# Side-chain swaps in a minibinder against a Bacillaceae sigma factor

The binder covers a helical surface of a sigma-70 family RNA polymerase sigma factor from Bacillaceae, where aliphatic and aromatic side chains lie beside charged and polar ones. All structures and binding outcomes here are computed, and none is an experimental measurement.

Target sequence: MTNVRETILEWFYLYSNDVYNFLVYYTCTTDVEDLVQEVFIKAGRGLHSYKNQSSPKTWLFTIARNTAIDKARKKETKISKNSTTFDERFWEQQT

Starting binder: SPYFLKALRAIFSAILTGKVEDARIEPDEAAGPGRYTVYVTDKDGNRNSITRSEKAADNIRELL

Structure prediction before any mutation:
């Protein structure tokens, strides 16, 4: 429990601005504050499943993308789920 | 915005380090229906507040 809390605080300090900017870019809106909050809460809840298979920044961006997709799906328009390509290497390099 | 991330970081820090002295969540009439303000005062006297949707405010409540 203590390691999770310390890790999430460190990642918030290091990456929260990057997550914010990614979400603005991905959603084409600045109305992303709830998404940022949810990303870090989800990261804390899922840290047990994170096996260092990717960098922390890449893992956070994957959570951010999935969180944004879930929010868009709950809007009034059903969005195609056939687009599955996500290039986390591109976004990892953006800062 | 830089103010949002600063306030959220301070609120998360107080919660996750066990330094919350007072916390309340109240409807934010000025921000409209379904908007809530989360107020957190830590044990060092720092006060932070942030306006959230109902779901986001509930998620913070669960951390408290």
């Amino acid at each position: 429990m203590t390691n999770v809390r310390e890790t999430i605080l460190e990642w918030f300090y290091l990456y929260s601005n990057d997550v914010y900017n990614f979400l603005v870019y991905y959603t084409c809106t600045t109305d992303v504050e709830d998404l940022v909050q949810e990303v870090f809460i989800k990261a804390g809840r899922g840290l047990h499943s994170y096996k260092n298979q990717s960098s922390p920044k890449t893992w956070l961006f994957t959570i951010a993308r999935n969180t944004a997709i879930d929010k868009a799906r709950k809007k009034e328009t059903k969005i195609s789920k056939n687009s599955t390509t996500f290039d986390e290497r591109f976004w990892e390099q953006q800062t | 915005s830089p103010y949002f991330l600063k306030a959220l970081r301070a609120i998360f820090s107080a919660i996750l380090t066990g330094k919350v002295e007072d916390a309340r969540i109240e409807p934010d009439e000025a921000a409209g229906p379904g908007r809530y303000t989360v107020y957190v005062t830590d044990k060092d006297g720092n006060r932070n507040s942030i306006t959230r949707s109902e779901k986001a405010a509930d998620n913070i409540r669960e951390l408290l």

The 64-residue binder meets the target mainly through its first helix, third strand and second helix. Each candidate carries swaps in the binder and is compared with the current lead, initially the starting design.

## 1. Positions 8 and 63

The first candidate has phenylalanine in place of Leu8 and threonine in place of Leu63. Leu8, in the first helix, rests against target Phe12 and Gln37; Leu63, in the second, meets target Ile41. The modelled interface deteriorates sharply, and no reliable pose emerges. Crowding by the ring or lost hydrophobic contact could be responsible.

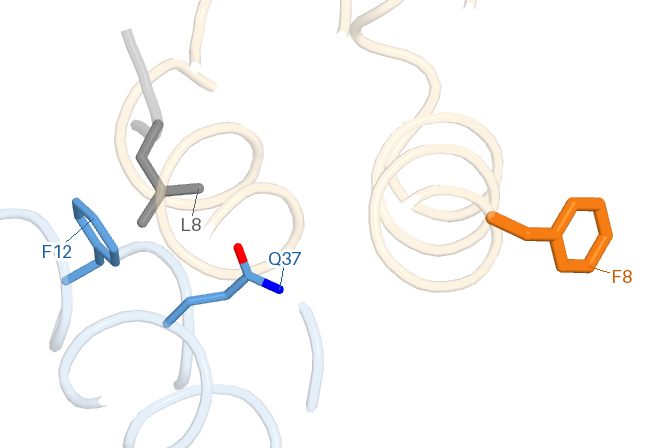
Phenylalanine in place of Leu8, overlaid on the earlier pose near target Phe12 and Gln37, with the old side chain gray, the new one orange and target residues blue. Throughout, dashed lines are the polar contacts of just the one model drawn; a bond that most other predictions lack is treated as absent in the text.

## 2. Position 63

Valine in place of Leu63 shortens the side chain lying against target Ile41. By the model, this candidate is less likely to bind. Valine only grazes Ile41, which suggests that hydrophobic character needs sufficient reach here.

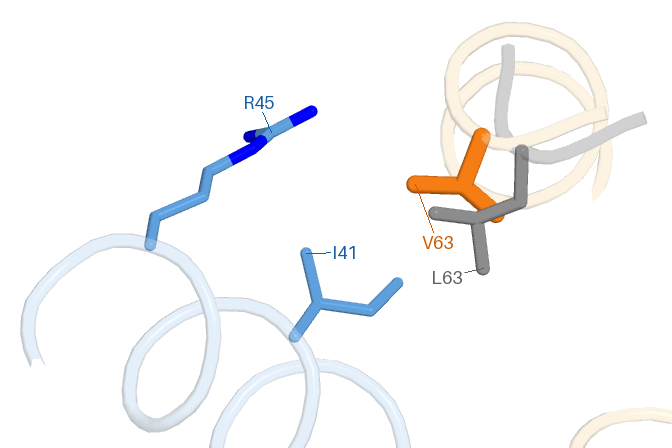
Valine in place of Leu63, with target Ile41 and Arg45.

## 3. Position 12

Tryptophan in place of Phe12 enlarges a first-helix ring that contacts the target's own Phe12 and Ile41. The modelled interface deteriorates. Tryptophan keeps both partners and adds target Gln37 and Phe40, while binder Asn59 settles against Ile41 and binder Leu63 leaves it. That rearrangement may cost more than the larger ring gains.

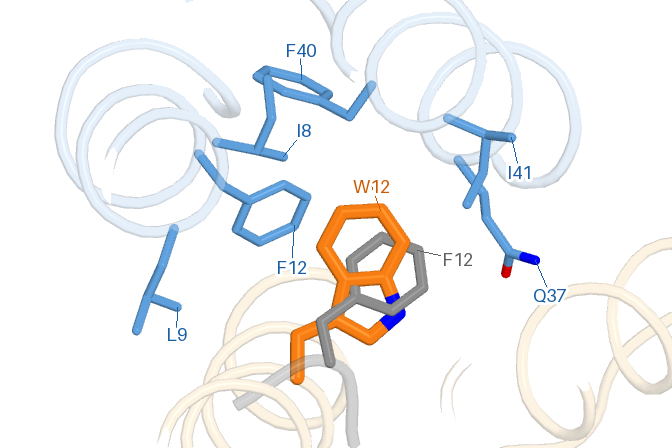
Tryptophan in place of Phe12, with target Phe12, Gln37, Phe40 and Ile41.

## 4. Positions 16 and 53

This candidate has glutamine in place of Leu16, a first-helix residue touching target Arg5 and Leu9, and arginine in place of Ser53, a strand residue hydrogen-bonded to target Asp34. It is far less likely to bind, by the model, and cannot be placed with confidence. Glutamine may suit the hydrophobic patch poorly, or arginine may be too bulky.

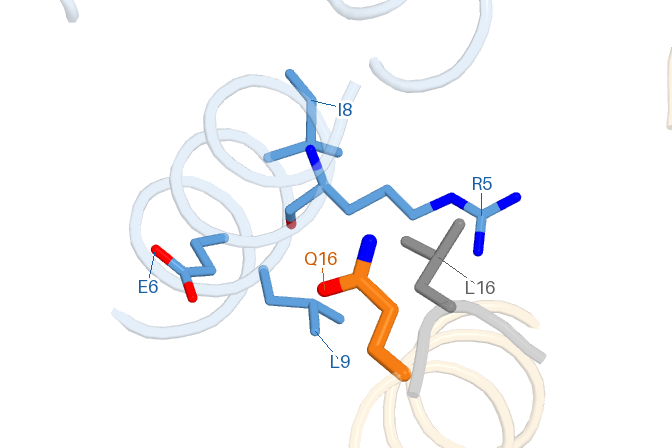
Glutamine in place of Leu16, overlaid on the earlier pose near target Arg5 and Leu9.

## 5. Positions 60 and 62

The second helix receives asparagine in place of Ile60, which lies against target Gln37, and glutamine in place of Glu62, which forms a salt bridge with target Arg45. A large deterioration of the modelled interface follows, with no dependable pose. Losing either the hydrophobic side chain or the charge could explain it.

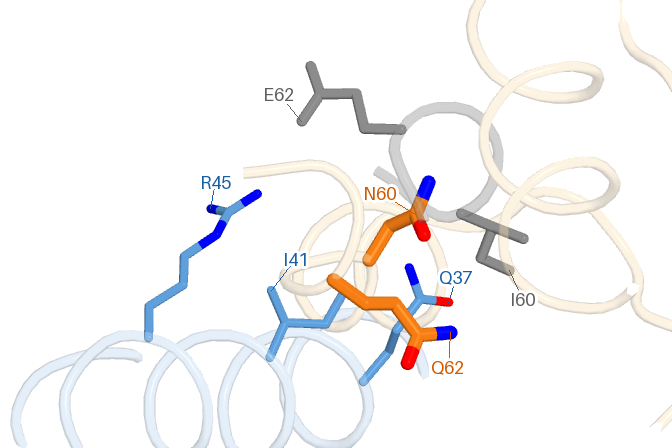
Asparagine in place of Ile60 and glutamine in place of Glu62, overlaid on the earlier pose near target Gln37 and Arg45.

## 6. Positions 59 and 63

Phenylalanine in place of Asn59 accompanies methionine in place of Leu63. Asn59, in the second helix, just brushes target Gln37 and Ile41, while Leu63 sits against Ile41. The model rates binding less likely. The new ring takes up Ile41, and methionine moves to target Arg5 and Leu9. Binder Ser53 loses its hydrogen bond to target Asp34, so shifted packing may come at the strand's expense.

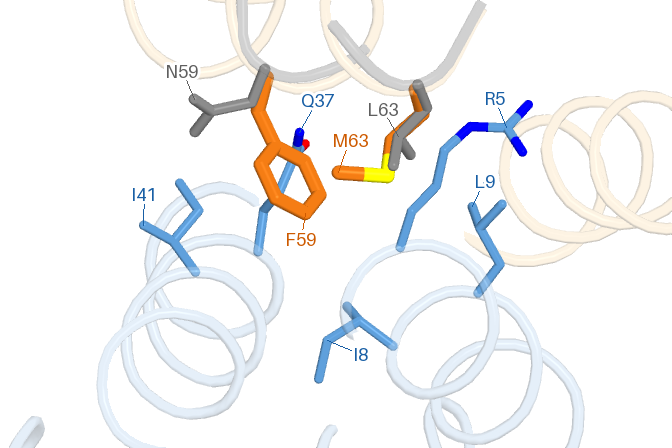
Phenylalanine in place of Asn59 and methionine in place of Leu63 near target Arg5, Leu9 and Ile41, with the old binder overlaid on the new pose.

## 7. Positions 5 and 55

Here the swaps are alanine in place of Leu5 and serine in place of Lys55. Leu5, in the first helix, contacts target Ser16, Asn17 and Tyr20; Lys55, in the second, lies near the like-charged target Lys74. The modelled interface deteriorates severely, leaving the pose uncertain. Since removing a repulsion should help, lost leucine packing is the likelier, though unproven, cause.

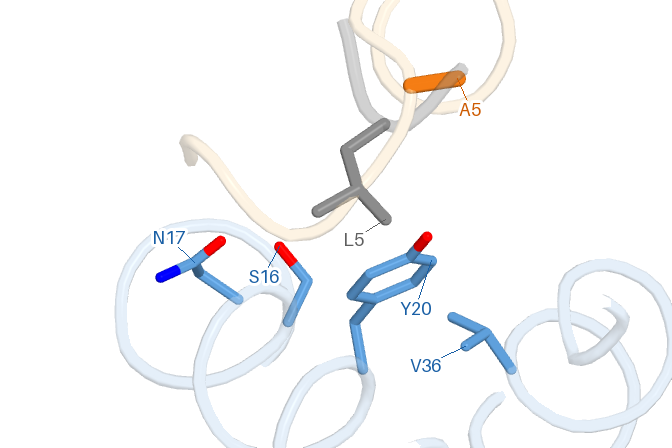
Alanine in place of Leu5, overlaid on the earlier pose near target Ser16, Asn17 and Tyr20.

## 8. Positions 52 and 55

This candidate carries tyrosine in place of Arg52 and arginine in place of Lys55, the neighbor of target Lys74. From the strand, Arg52 forms salt bridges with target Glu33 and Asp34 and a hydrogen bond with Gln37. Binding becomes less likely, by the model. Tyrosine touches all three but makes none of those bonds. Arg55, still near Lys74, gains a salt bridge to target Glu38 that apparently cannot compensate.

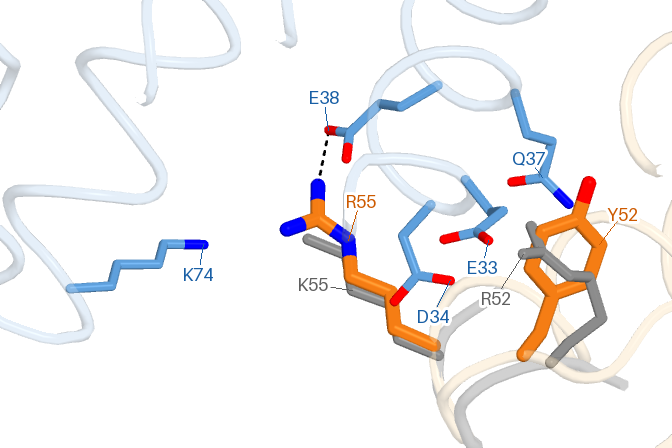
Tyrosine in place of Arg52 and arginine in place of Lys55, with target Glu33, Asp34, Glu38 and Lys74.

## 9. Positions 12 and 59

Tryptophan in place of Phe12 returns, now with glutamine in place of Asn59. The old ring contacts target Phe12 and Ile41, and the asparagine scarcely reaches target Gln37 and Ile41. The modelled interface improves, and both swaps enter the current lead.

Tryptophan again adds target Gln37 and Phe40, while the longer glutamine hydrogen-bonds to Gln37 and lies against Ile41. Comparison with candidate 3 shows that glutamine helps alongside tryptophan, probably through its extra reach; its effect alone is untested.

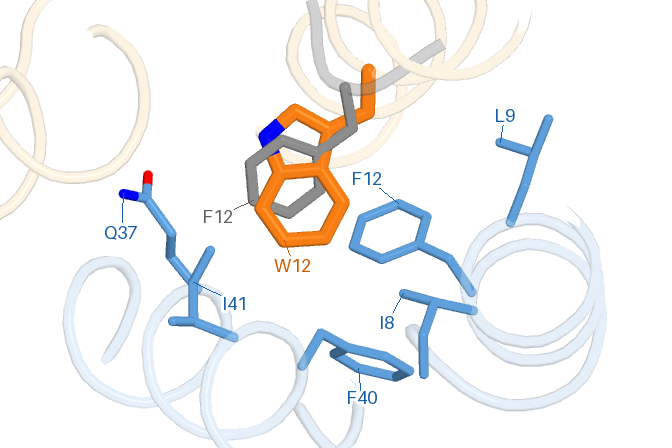
Tryptophan in place of Phe12, with target Phe12, Gln37, Phe40 and Ile41.

## 10. Positions 12 and 52

Asparagine in place of Trp12 is paired with histidine in place of Arg52. Trp12 spans target Phe12, Gln37, Phe40 and Ile41, while Arg52 engages target Glu33, Asp34 and Gln37. The model finds binding much less likely and offers no trustworthy pose. Giving up both a broad ring and a long, charged side chain plausibly removes two anchors.

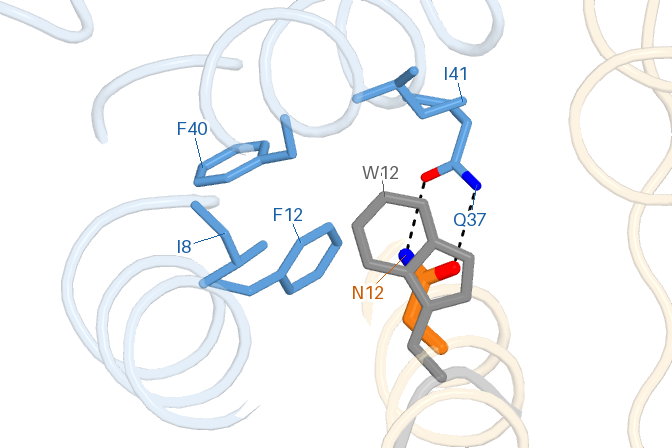
Asparagine in place of Trp12, with target Phe12, Gln37, Phe40 and Ile41.

## 11. Positions 56 and 59

The second helix takes glutamate in place of Ala56 and tyrosine in place of Gln59. Both old residues hydrogen-bond to target Gln37, alanine through its backbone, and Gln59 also touches target Ile41. The modelled interface deteriorates greatly. Glutamate keeps the backbone bond but brings negative charge near target Asp34; tyrosine keeps Ile41 but loses the hydrogen bond. Repulsion and the missing bond may both contribute.

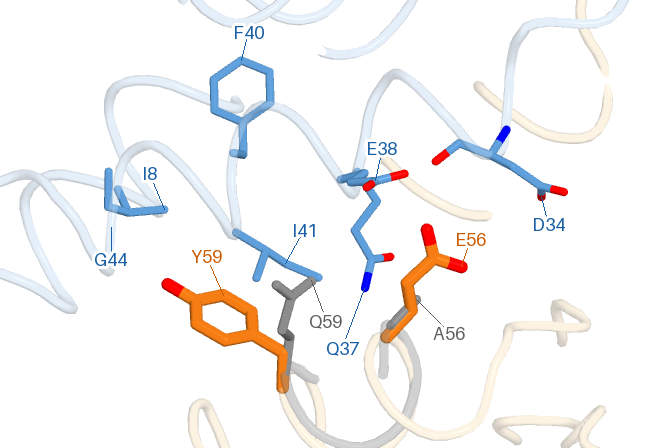
Glutamate in place of Ala56 and tyrosine in place of Gln59 near target Asp34, Gln37 and Ile41, with the old binder overlaid on the new pose.

## 12. Positions 13 and 16

The first helix receives alanine in place of Ser13 and phenylalanine in place of Leu16. Ser13 touches target Leu9 and hydrogen-bonds to target Tyr13; Leu16 meets target Arg5 and Leu9. By the model, this candidate is more likely to bind, and it becomes the current lead. Alanine retains only Leu9, while phenylalanine adds target Ile8. Wider hydrophobic coverage or alanine's preference for helices could account for the gain.

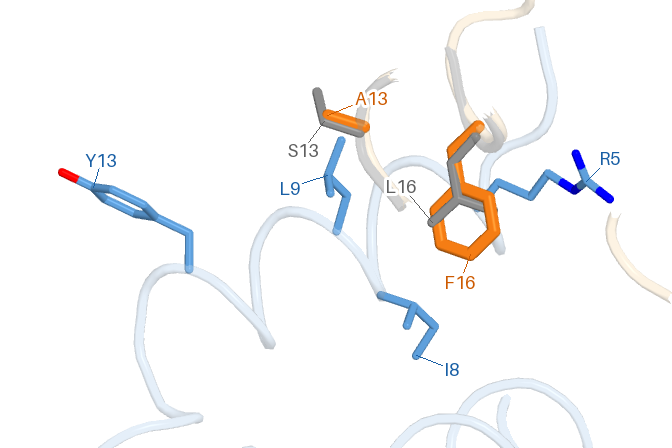
Alanine in place of Ser13 and phenylalanine in place of Leu16, with target Arg5, Ile8, Leu9 and Tyr13.

## 13. Positions 62 and 63

Aspartate in place of Glu62 and alanine in place of Leu63 shorten adjacent side chains. Glu62 pairs with target Arg45, and Leu63 now makes a backbone hydrogen bond to target Arg5. The modelled interface deteriorates steeply. Neither new residue holds a stable contact: aspartate seems too short for the salt bridge, and losing leucine may reposition the helix end.

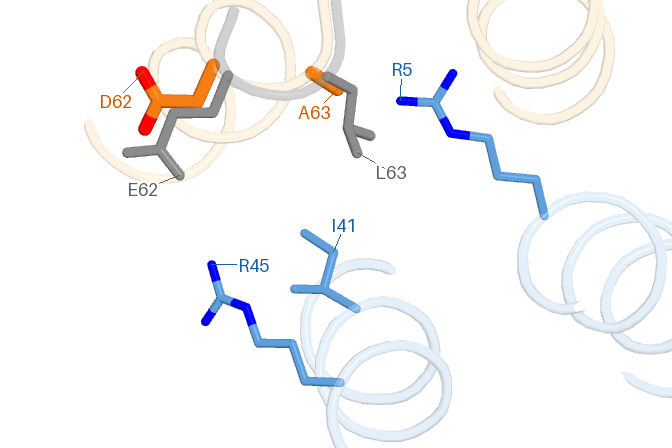
Aspartate in place of Glu62 and alanine in place of Leu63, with target Arg5, Ile41 and Arg45.

## 14. Position 9

The single swap is tyrosine in place of Arg9, a first-helix residue resting on target Phe12 and Tyr13. The modelled interface improves, so the current lead adopts tyrosine. The ring keeps both partners and adds target Leu9, probably suiting this largely nonpolar patch better than a charge does. Elsewhere, binder Gln59 gains a hydrogen bond to target Glu38, and binder Phe16 loses target Ile8.

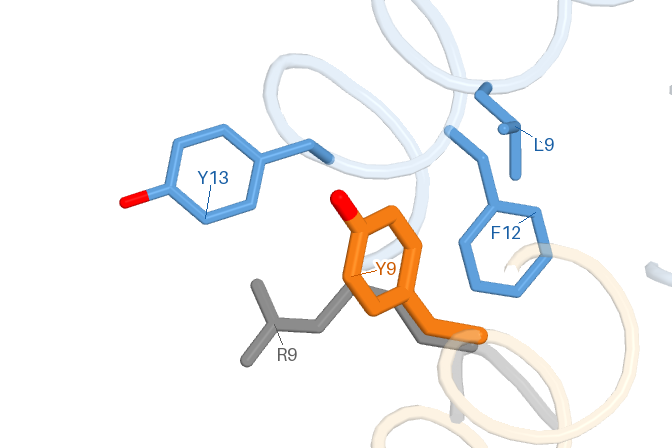
Tyrosine in place of Arg9, with target Leu9, Phe12 and Tyr13.

## 15. Positions 52 and 62

Leucine in place of Arg52 joins aspartate in place of Glu62. Arg52 touches target Glu33 and bonds to Asp34 and Gln37, while Glu62 pairs with target Arg45. This candidate is less likely to bind, by the model. Leucine keeps only Glu33, and aspartate again has no lasting contact, so two lost salt bridges are the probable cause.

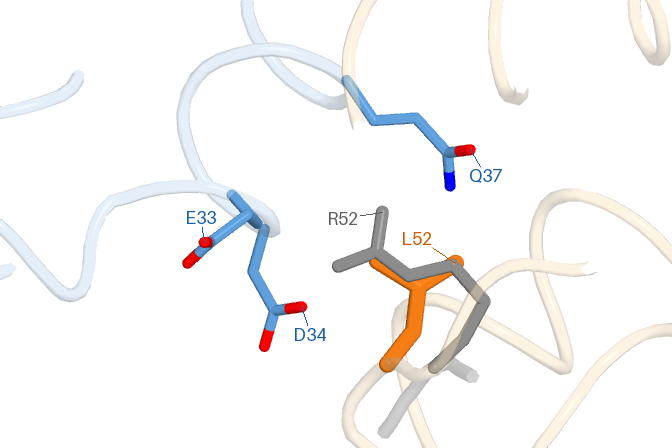
Leucine in place of Arg52, with target Glu33, Asp34 and Gln37.

## 16. Positions 49 and 52

The strand carries tyrosine in place of Ser49, which has no stable target contact, and leucine in place of Arg52, the partner of target Glu33, Asp34 and Gln37. The modelled interface deteriorates, and the current lead stands. Tyrosine finds no partner, and leucine again touches only Glu33, pointing to arginine's lost bonds as the likely reason.

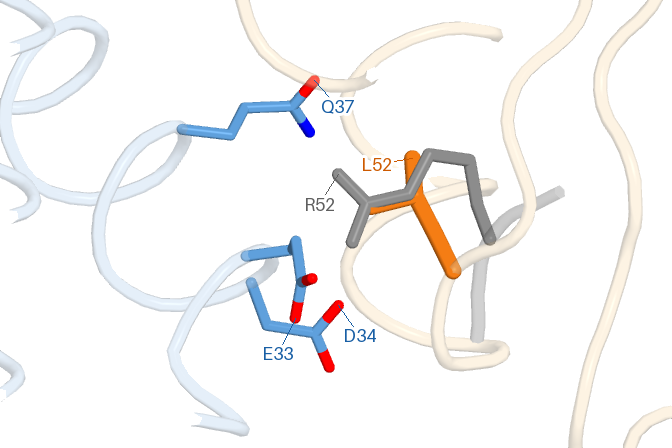
Leucine in place of Arg52, with target Glu33, Asp34 and Gln37.

## The resulting design and what the target favors

Candidate 14 is the best design overall, carrying Tyr9, Trp12, Ala13, Phe16 and Gln59. Its interface is confidently predicted, and by the model it is far more likely to bind than the starting design.

Final binder: SPYFLKALYAIWAAIFTGKVEDARIEPDEAAGPGRYTVYVTDKDGNRNSITRSEKAADQIRELL

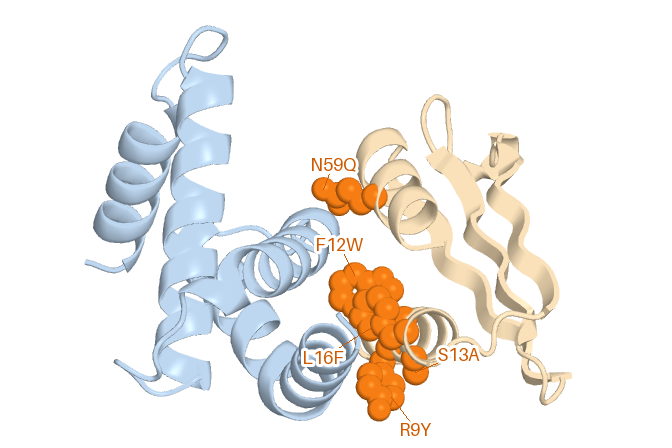
The whole final complex, with the target pale blue, the binder pale orange and side chains that differ from the start as orange spheres.

The predictions favor a hydrophobic, aromatic-rich first helix on the binder: tyrosine at 9 against target Leu9, Phe12 and Tyr13, phenylalanine at 16 with alanine at 13 over target Leu9, and leucines at 5 and 8. Tryptophan at 12, spanning target Phe12, Phe40 and Ile41, is favored when paired with glutamine at 59, which bonds to target Gln37.

The polar side appears to need both charge and reach: binder Arg52 for target Asp34 and Gln37, and binder Glu62 for target Arg45. Binder Ser53, Ala56, Ile60 and Leu63 are best retained. The predictions argue against shrinking the hydrophobic contacts, shortening or neutralizing the salt-bridge partners, placing an acid near target Asp34, or putting a ring at binder position 59, although most of these cautions rest on paired swaps.